# A minibinder against a DUF1330 domain-containing protein

The surface to be covered on this DUF1330 domain-containing protein from Pseudomonadota runs along a helix, through a short loop and onto a β-sheet. The minibinder has 77 residues, with two helices and three strands. All structures and binding effects described here are predicted by computation, and none is measured in the laboratory.

Target sequence: MWIRSAFWTGNIKAGQEAAFRQGIDIEMIPGLQRLAGVRGAKALWPHRYEDKAPEHACIVLVEFDSVEAIEHMLASPERAALRKQALRLIEMFDGALTHIDCEVG

Starting binder: MEPIDQVKQYLSDNGIAHNVELLEKEDGGPWLFLELKFGDNDFYNKIEPDGLTEAEIEAKLEKIVAFYRATVAMLSQ

This is the structural model for those sequences.
């Protein structure tokens, strides 16, 4: 099993916290769940940071059977259709969005 | 210099593979979408150039590049 993780590191713009959360939970997560090859998607909303952990405002986890399934999803027209929603979220965010693809041990 | 050209030049001068797009905000006005690349990973950021001088844009780029380099260093350990 493989997990593609998205890390939103920084701060949501003041006054846009609810819109950002709704954009993740209501729009992006269901959109990701419908992509071919996606076995599951979930958003994690950090409650507490310990041990100098990076201040991620949100973490999105997307599950796949293989790295090939990740590559196929990334090339798909359906993923390209989610780009507009992702850009709206980036506009609301002061920080960086990074992705890491990991094999589950 | 146009802000997009300034951003692209700065990233090139720092040896950073990138894609930069000029987009319009939903409520109007320009923003620059930055994709900084390192191997199979990517790093996304933005600059809203309206009302900024070239020096102010450069200051934002310095912070973005510093964060990018810290991220690359962390992932390379």

Each trial edits the incumbent, the best design so far. The starting binder has no reliable placement on the target.

## The binder's sheet

Trial 1 combines p.Asn41Phe and p.Lys46Arg, and predicted affinity falls. Both sit in the binder's third strand. Neither this variant nor the start docks convincingly, so contacts cannot explain the result.

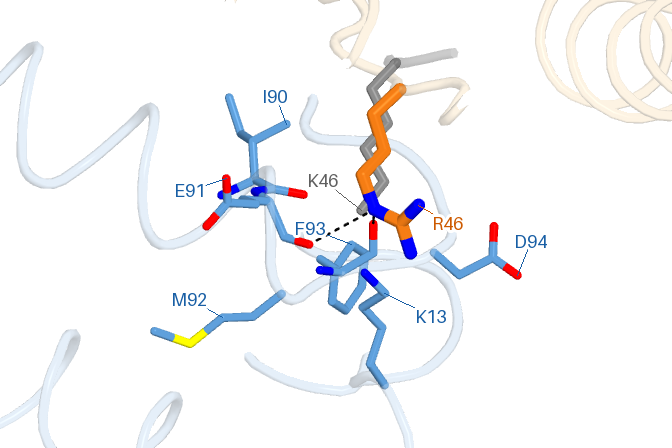
Binder edit p.Lys46Arg, with the old side chain gray, the new one orange, and target Lys13 and Ile90 through Asp94 blue. The close-ups each come from a single predicted structure, whose polar contacts are dashed; the description keeps to bonds found in a majority of the models.

Trial 2, p.Phe43Val, is predicted to strengthen binding. The binder now takes a defined position, with third-strand Val43 against target Thr98. Valine favors strands and may fit where phenylalanine is too bulky. This variant becomes the incumbent.

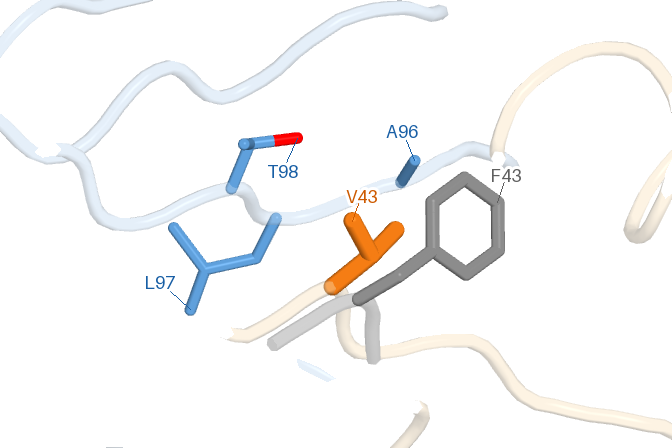
Binder edit p.Phe43Val beside target Ala96, Leu97 and Thr98.

With p.Trp31Met in trial 3, predicted affinity rises. In the binder's second strand, Trp31 touches target Ile90 and Glu91. Methionine retains only the Glu91 contact, while binder Glu26 gains one with target Arg88. A slimmer, flexible side chain may let the surfaces settle together, and the edit is kept.

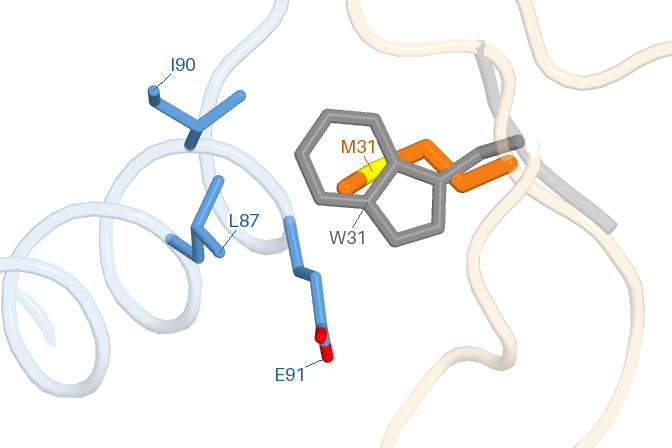
Binder edit p.Trp31Met with target Leu87, Ile90 and Glu91.

Trial 4 makes p.Glu35Val, and predicted affinity is much lower. Second-strand Glu35 only grazes target Arg83, yet the variant has no dependable placement. Longer-range charge attraction may matter, but so faint a contact does not fully explain the loss.

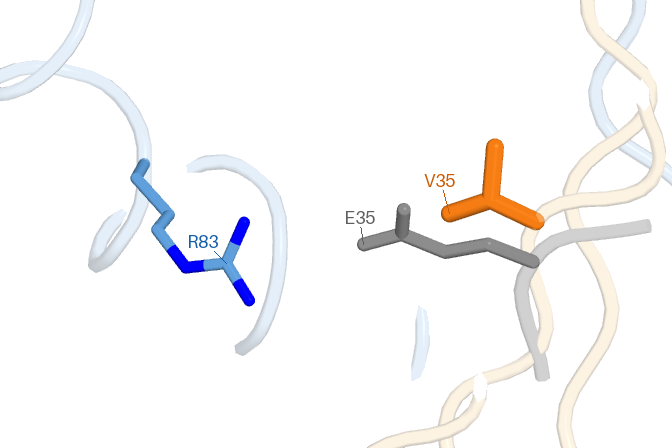
Binder edit p.Glu35Val near target Arg83.

## Around target Glu91

In trial 5, p.Glu26Thr raises predicted affinity. This binder loop residue gives up its packing against target Arg88, keeps its backbone hydrogen bond to target Glu91, and adds a side-chain hydrogen bond to the same partner. A hydroxyl probably suits that acidic neighbor better than another negative charge. Thr26 is carried forward.

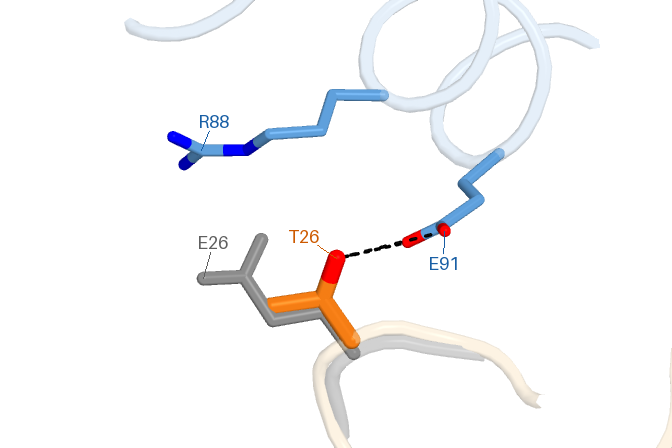
Binder edit p.Glu26Thr with target Arg88 and Glu91.

Trial 6 pairs p.Thr26Lys with p.Lys46Ile, and predicted affinity falls sharply. In the incumbent, Lys46 lies against target Ile90, forms a salt bridge with Asp94, and hydrogen-bonds to the target backbone at Ile90, Glu91 and Phe93. Isoleucine's side chain cannot supply those polar interactions, and the Thr26 hydroxyl goes too. The variant cannot be placed reliably, and this trial alone cannot apportion the loss.

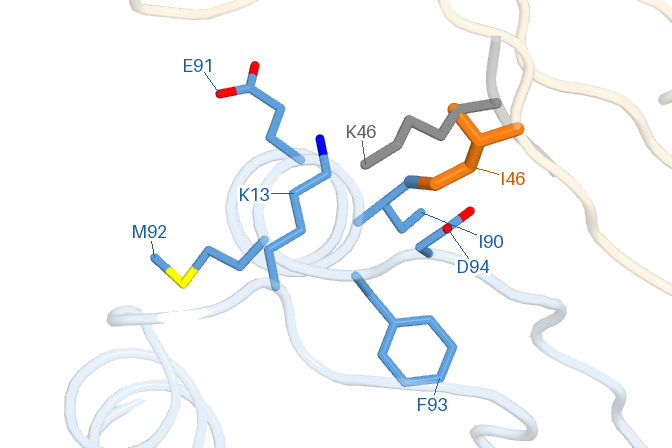
Binder edit p.Lys46Ile with target Lys13 and Ile90 through Asp94.

Together, p.Tyr10Phe and p.Thr26Pro in trial 7 are predicted to weaken binding greatly. No convincing complex emerges. Tyr10, in the binder's first helix, has no consistent target contact, while proline at position 26 lacks both the hydroxyl and a backbone amide hydrogen. The loop edit is the likelier cause, though it is not isolated.

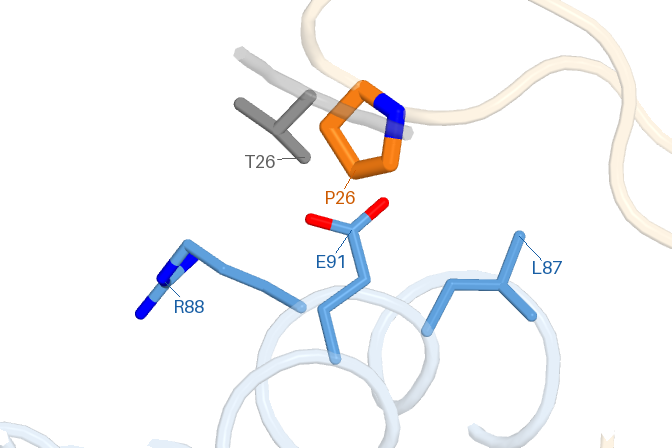
Binder edit p.Thr26Pro near target Leu87, Arg88 and Glu91.

Trial 8 tests p.Thr26Lys alone, and predicted affinity is lower. The backbone bond to target Glu91 survives, but the side-chain bond disappears and a positive charge arrives near target Arg88. The milder loss suggests that replacing binder Lys46 adds to the damage in trial 6. The incumbent keeps Thr26.

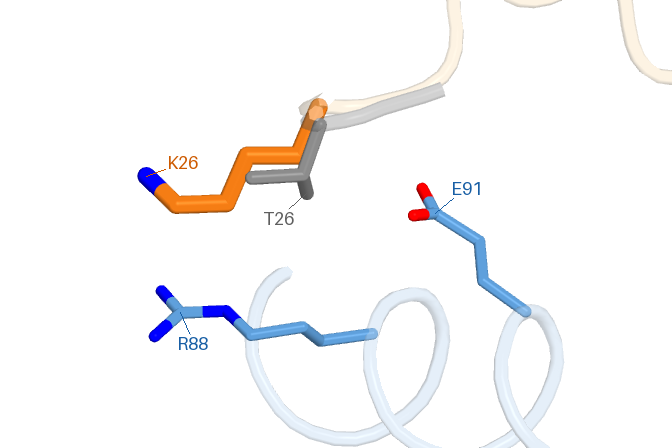
Binder edit p.Thr26Lys beside target Arg88 and Glu91.

## The binder's second helix and the charged contacts

Trial 9 introduces p.Thr71Glu and p.Leu75Arg, and predicted affinity is higher. Both lie in the binder's second helix. Thr71 has no lasting target contact, whereas Glu71 reaches target Thr98. Position 75 trades packing against target Ile100 for a hydrogen bond to the backbone of His99, and binder Asn45 loses touch with target Ala96. Long polar side chains may span this gap better, although neither edit can be credited separately. Both join the incumbent.

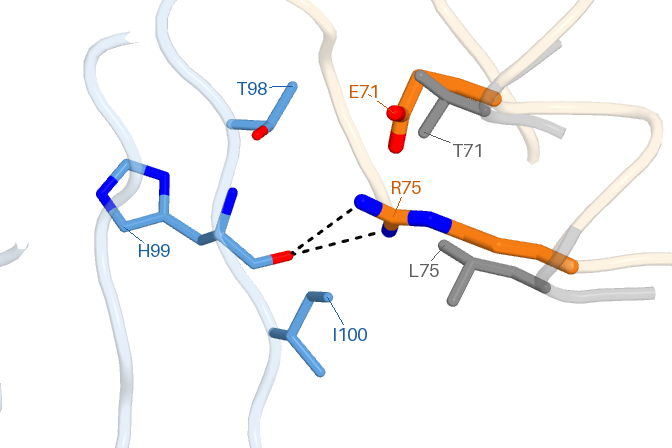
Binder edits p.Thr71Glu and p.Leu75Arg with target Thr98, His99 and Ile100.

With p.Lys46Ser and p.Phe67Met in trial 10, predicted affinity falls steeply, and the binder's position becomes uncertain. Serine is probably too short to reproduce lysine's bonds to the target backbone. In the second helix, methionine replaces a ring that rests on target Thr9, Ala96 and Thr98. Either change could be responsible.

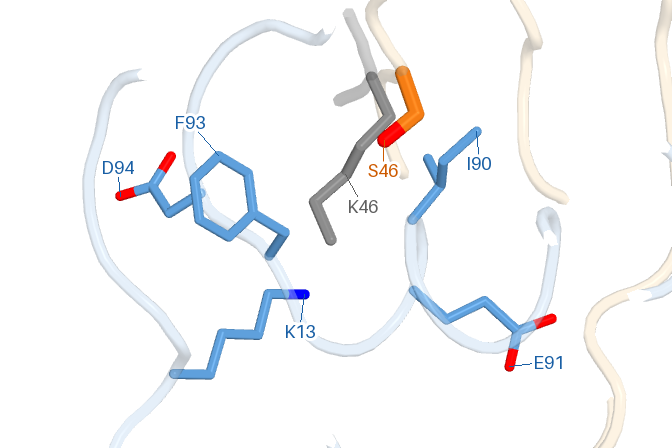
Binder edit p.Lys46Ser with target Lys13, Ile90, Glu91, Phe93 and Asp94.

Trial 11, p.Glu21Leu with p.Lys25Ser, is predicted to weaken binding severely. In the incumbent's first strand, Glu21 forms a salt bridge with target Arg83, and Lys25 leans on target Glu91. The variant has no trustworthy docking arrangement. Losing one or both contacts may outweigh any relief of repulsion between binder Lys25 and target Lys13.

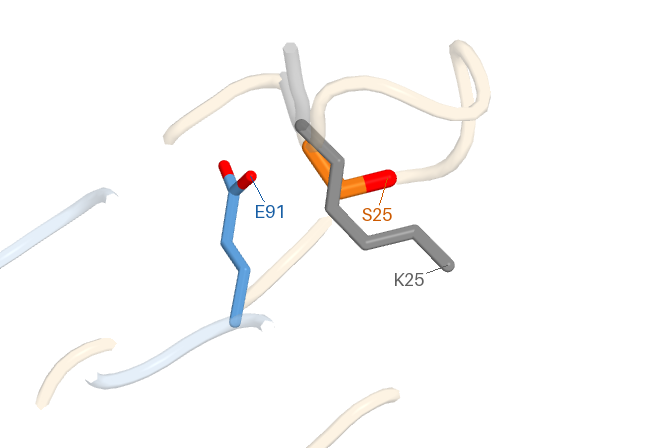
Binder edit p.Lys25Ser beside target Glu91.

In trial 12, p.Glu48Asp lowers predicted affinity. The shorter loop residue still forms a salt bridge with target Lys13 and no longer sits close to the negative charge of target Asp94. However, binder Lys46 loses its hydrogen bonds to the backbone of target Ile90 and Glu91. New packing, of binder Asn45 on target Ala96 and Lys46 on target Glu91, apparently fails to compensate. Even a conservative edit can disturb its neighbors.

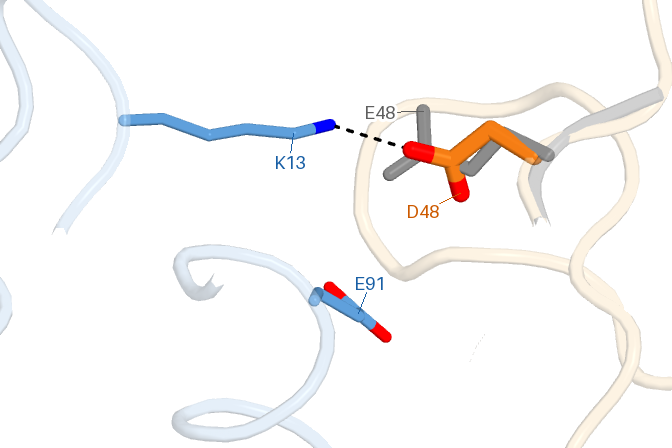
Binder edit p.Glu48Asp with target Lys13 and Glu91.

## The faces of the target's sheet and helix

Trial 13 makes p.Phe67His, and predicted affinity is far lower. Where phenylalanine covers target Thr9, Ala96 and Thr98, histidine only brushes the latter two, although binder Asn45 regains contact with Ala96. The smaller, more polar ring seems to fill this patch poorly.

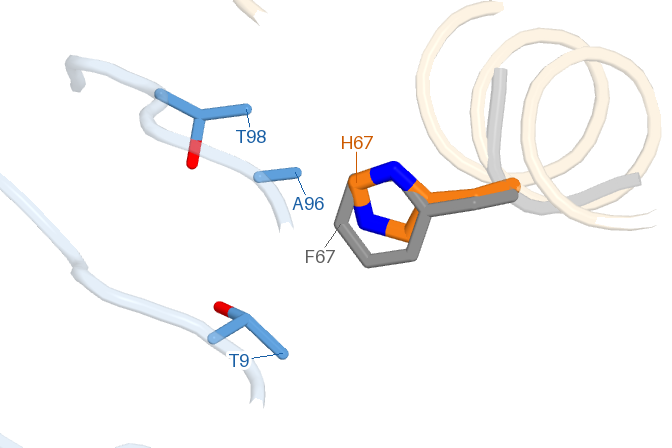
Binder edit p.Phe67His with target Thr9, Ala96 and Thr98.

For p.Leu23Trp in trial 14, predicted affinity falls. Either side chain at this first-strand position meets target Leu87, and binder Met31 even gains contact with target Ile90. The contacts do not explain the decline.

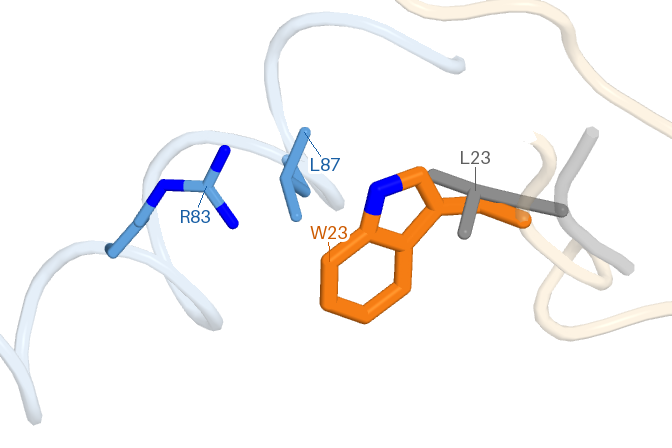
Binder edit p.Leu23Trp near target Arg83 and Leu87.

Trial 15, p.Ala70Lys, leaves predicted affinity essentially unchanged. Neither residue at this second-helix position steadily engages the target, which fits the neutral result. The incumbent retains alanine.

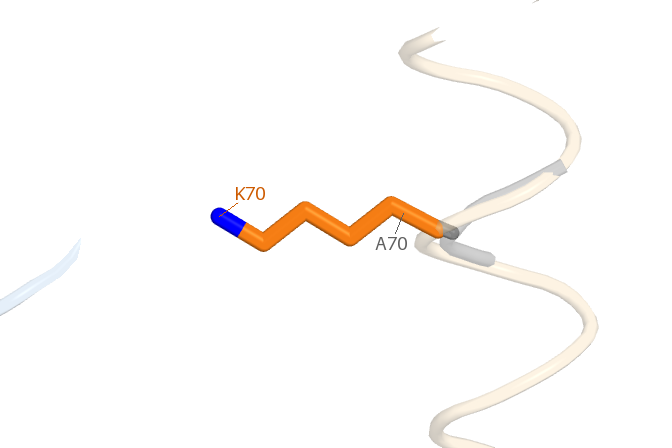
Binder edit p.Ala70Lys, with no target residue near enough to draw.

In trial 16, p.Phe67Ile is predicted to weaken binding greatly. Isoleucine touches target Ala96 but loses Thr9 and Thr98. Elsewhere, binder Asn45 regains target Ala96, and binder Glu48 is no longer close to target Asp94. Hydrophobicity alone appears insufficient at position 67 without the breadth of a ring.

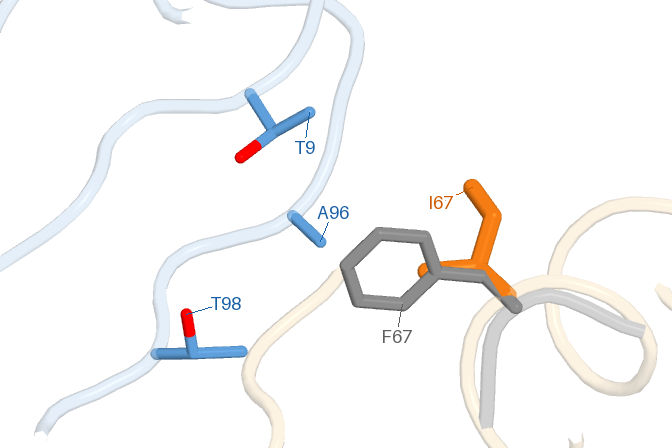
Binder edit p.Phe67Ile beside target Thr9, Ala96 and Thr98.

Trial 17 tests p.Phe67Tyr, and predicted affinity is lower. Tyrosine holds target Thr9 and Ala96 but loses Thr98. It costs less than histidine or isoleucine, suggesting that a six-membered aromatic ring suits this patch while the added hydroxyl disturbs the fit. Phe67 stays.

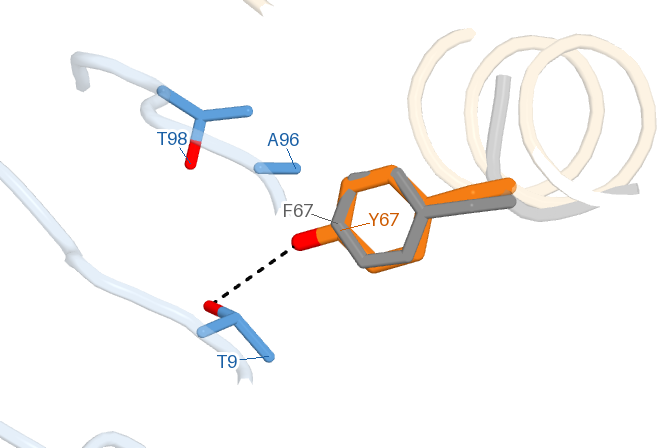
Binder edit p.Phe67Tyr near target Thr9, Ala96 and Thr98.

## The whole interface

The best design in the series comes from trial 9, with predicted affinity far higher than the start's and a confidently modelled interface. It carries p.Glu26Thr, p.Trp31Met, p.Phe43Val, p.Thr71Glu and p.Leu75Arg.

Final binder: MEPIDQVKQYLSDNGIAHNVELLEKTDGGPMLFLELKFGDNDVYNKIEPDGLTEAEIEAKLEKIVAFYRAEVAMRSQ

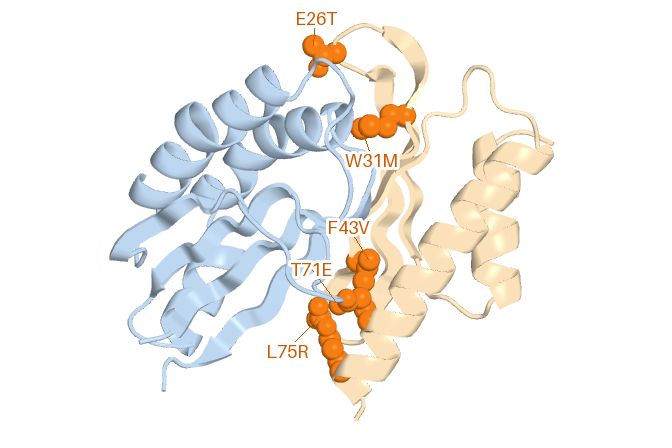
The final complex, with the target pale blue, the binder pale orange, and side chains that differ from the start as orange spheres.

Against the target's sheet, the predictions favor a compact valine at binder position 43 and phenylalanine at 67. Binder Tyr44, never varied, pairs backbone to backbone with target Leu97, while the long, charged Glu71 and Arg75 are favored as a pair. Against the target's helix, the preferred design presents hydrophobic Leu23, Met31 and the untested Phe33.

Around this packing, the predictions favor well-placed polar groups: a hydroxyl at binder position 26 for target Glu91, lysine at 46 for the target backbone at the helix's end, and glutamate at 48 near target Lys13. They also support keeping binder Glu21 and Glu35 near target Arg83, and binder Lys25 against target Glu91, although the evidence for positions 21, 25 and 46 comes from paired edits. They argue against large aromatics at 23, 31 or 43, lysine at 26, shortening Glu48, and exchanging Phe67 for a smaller or more polar side chain.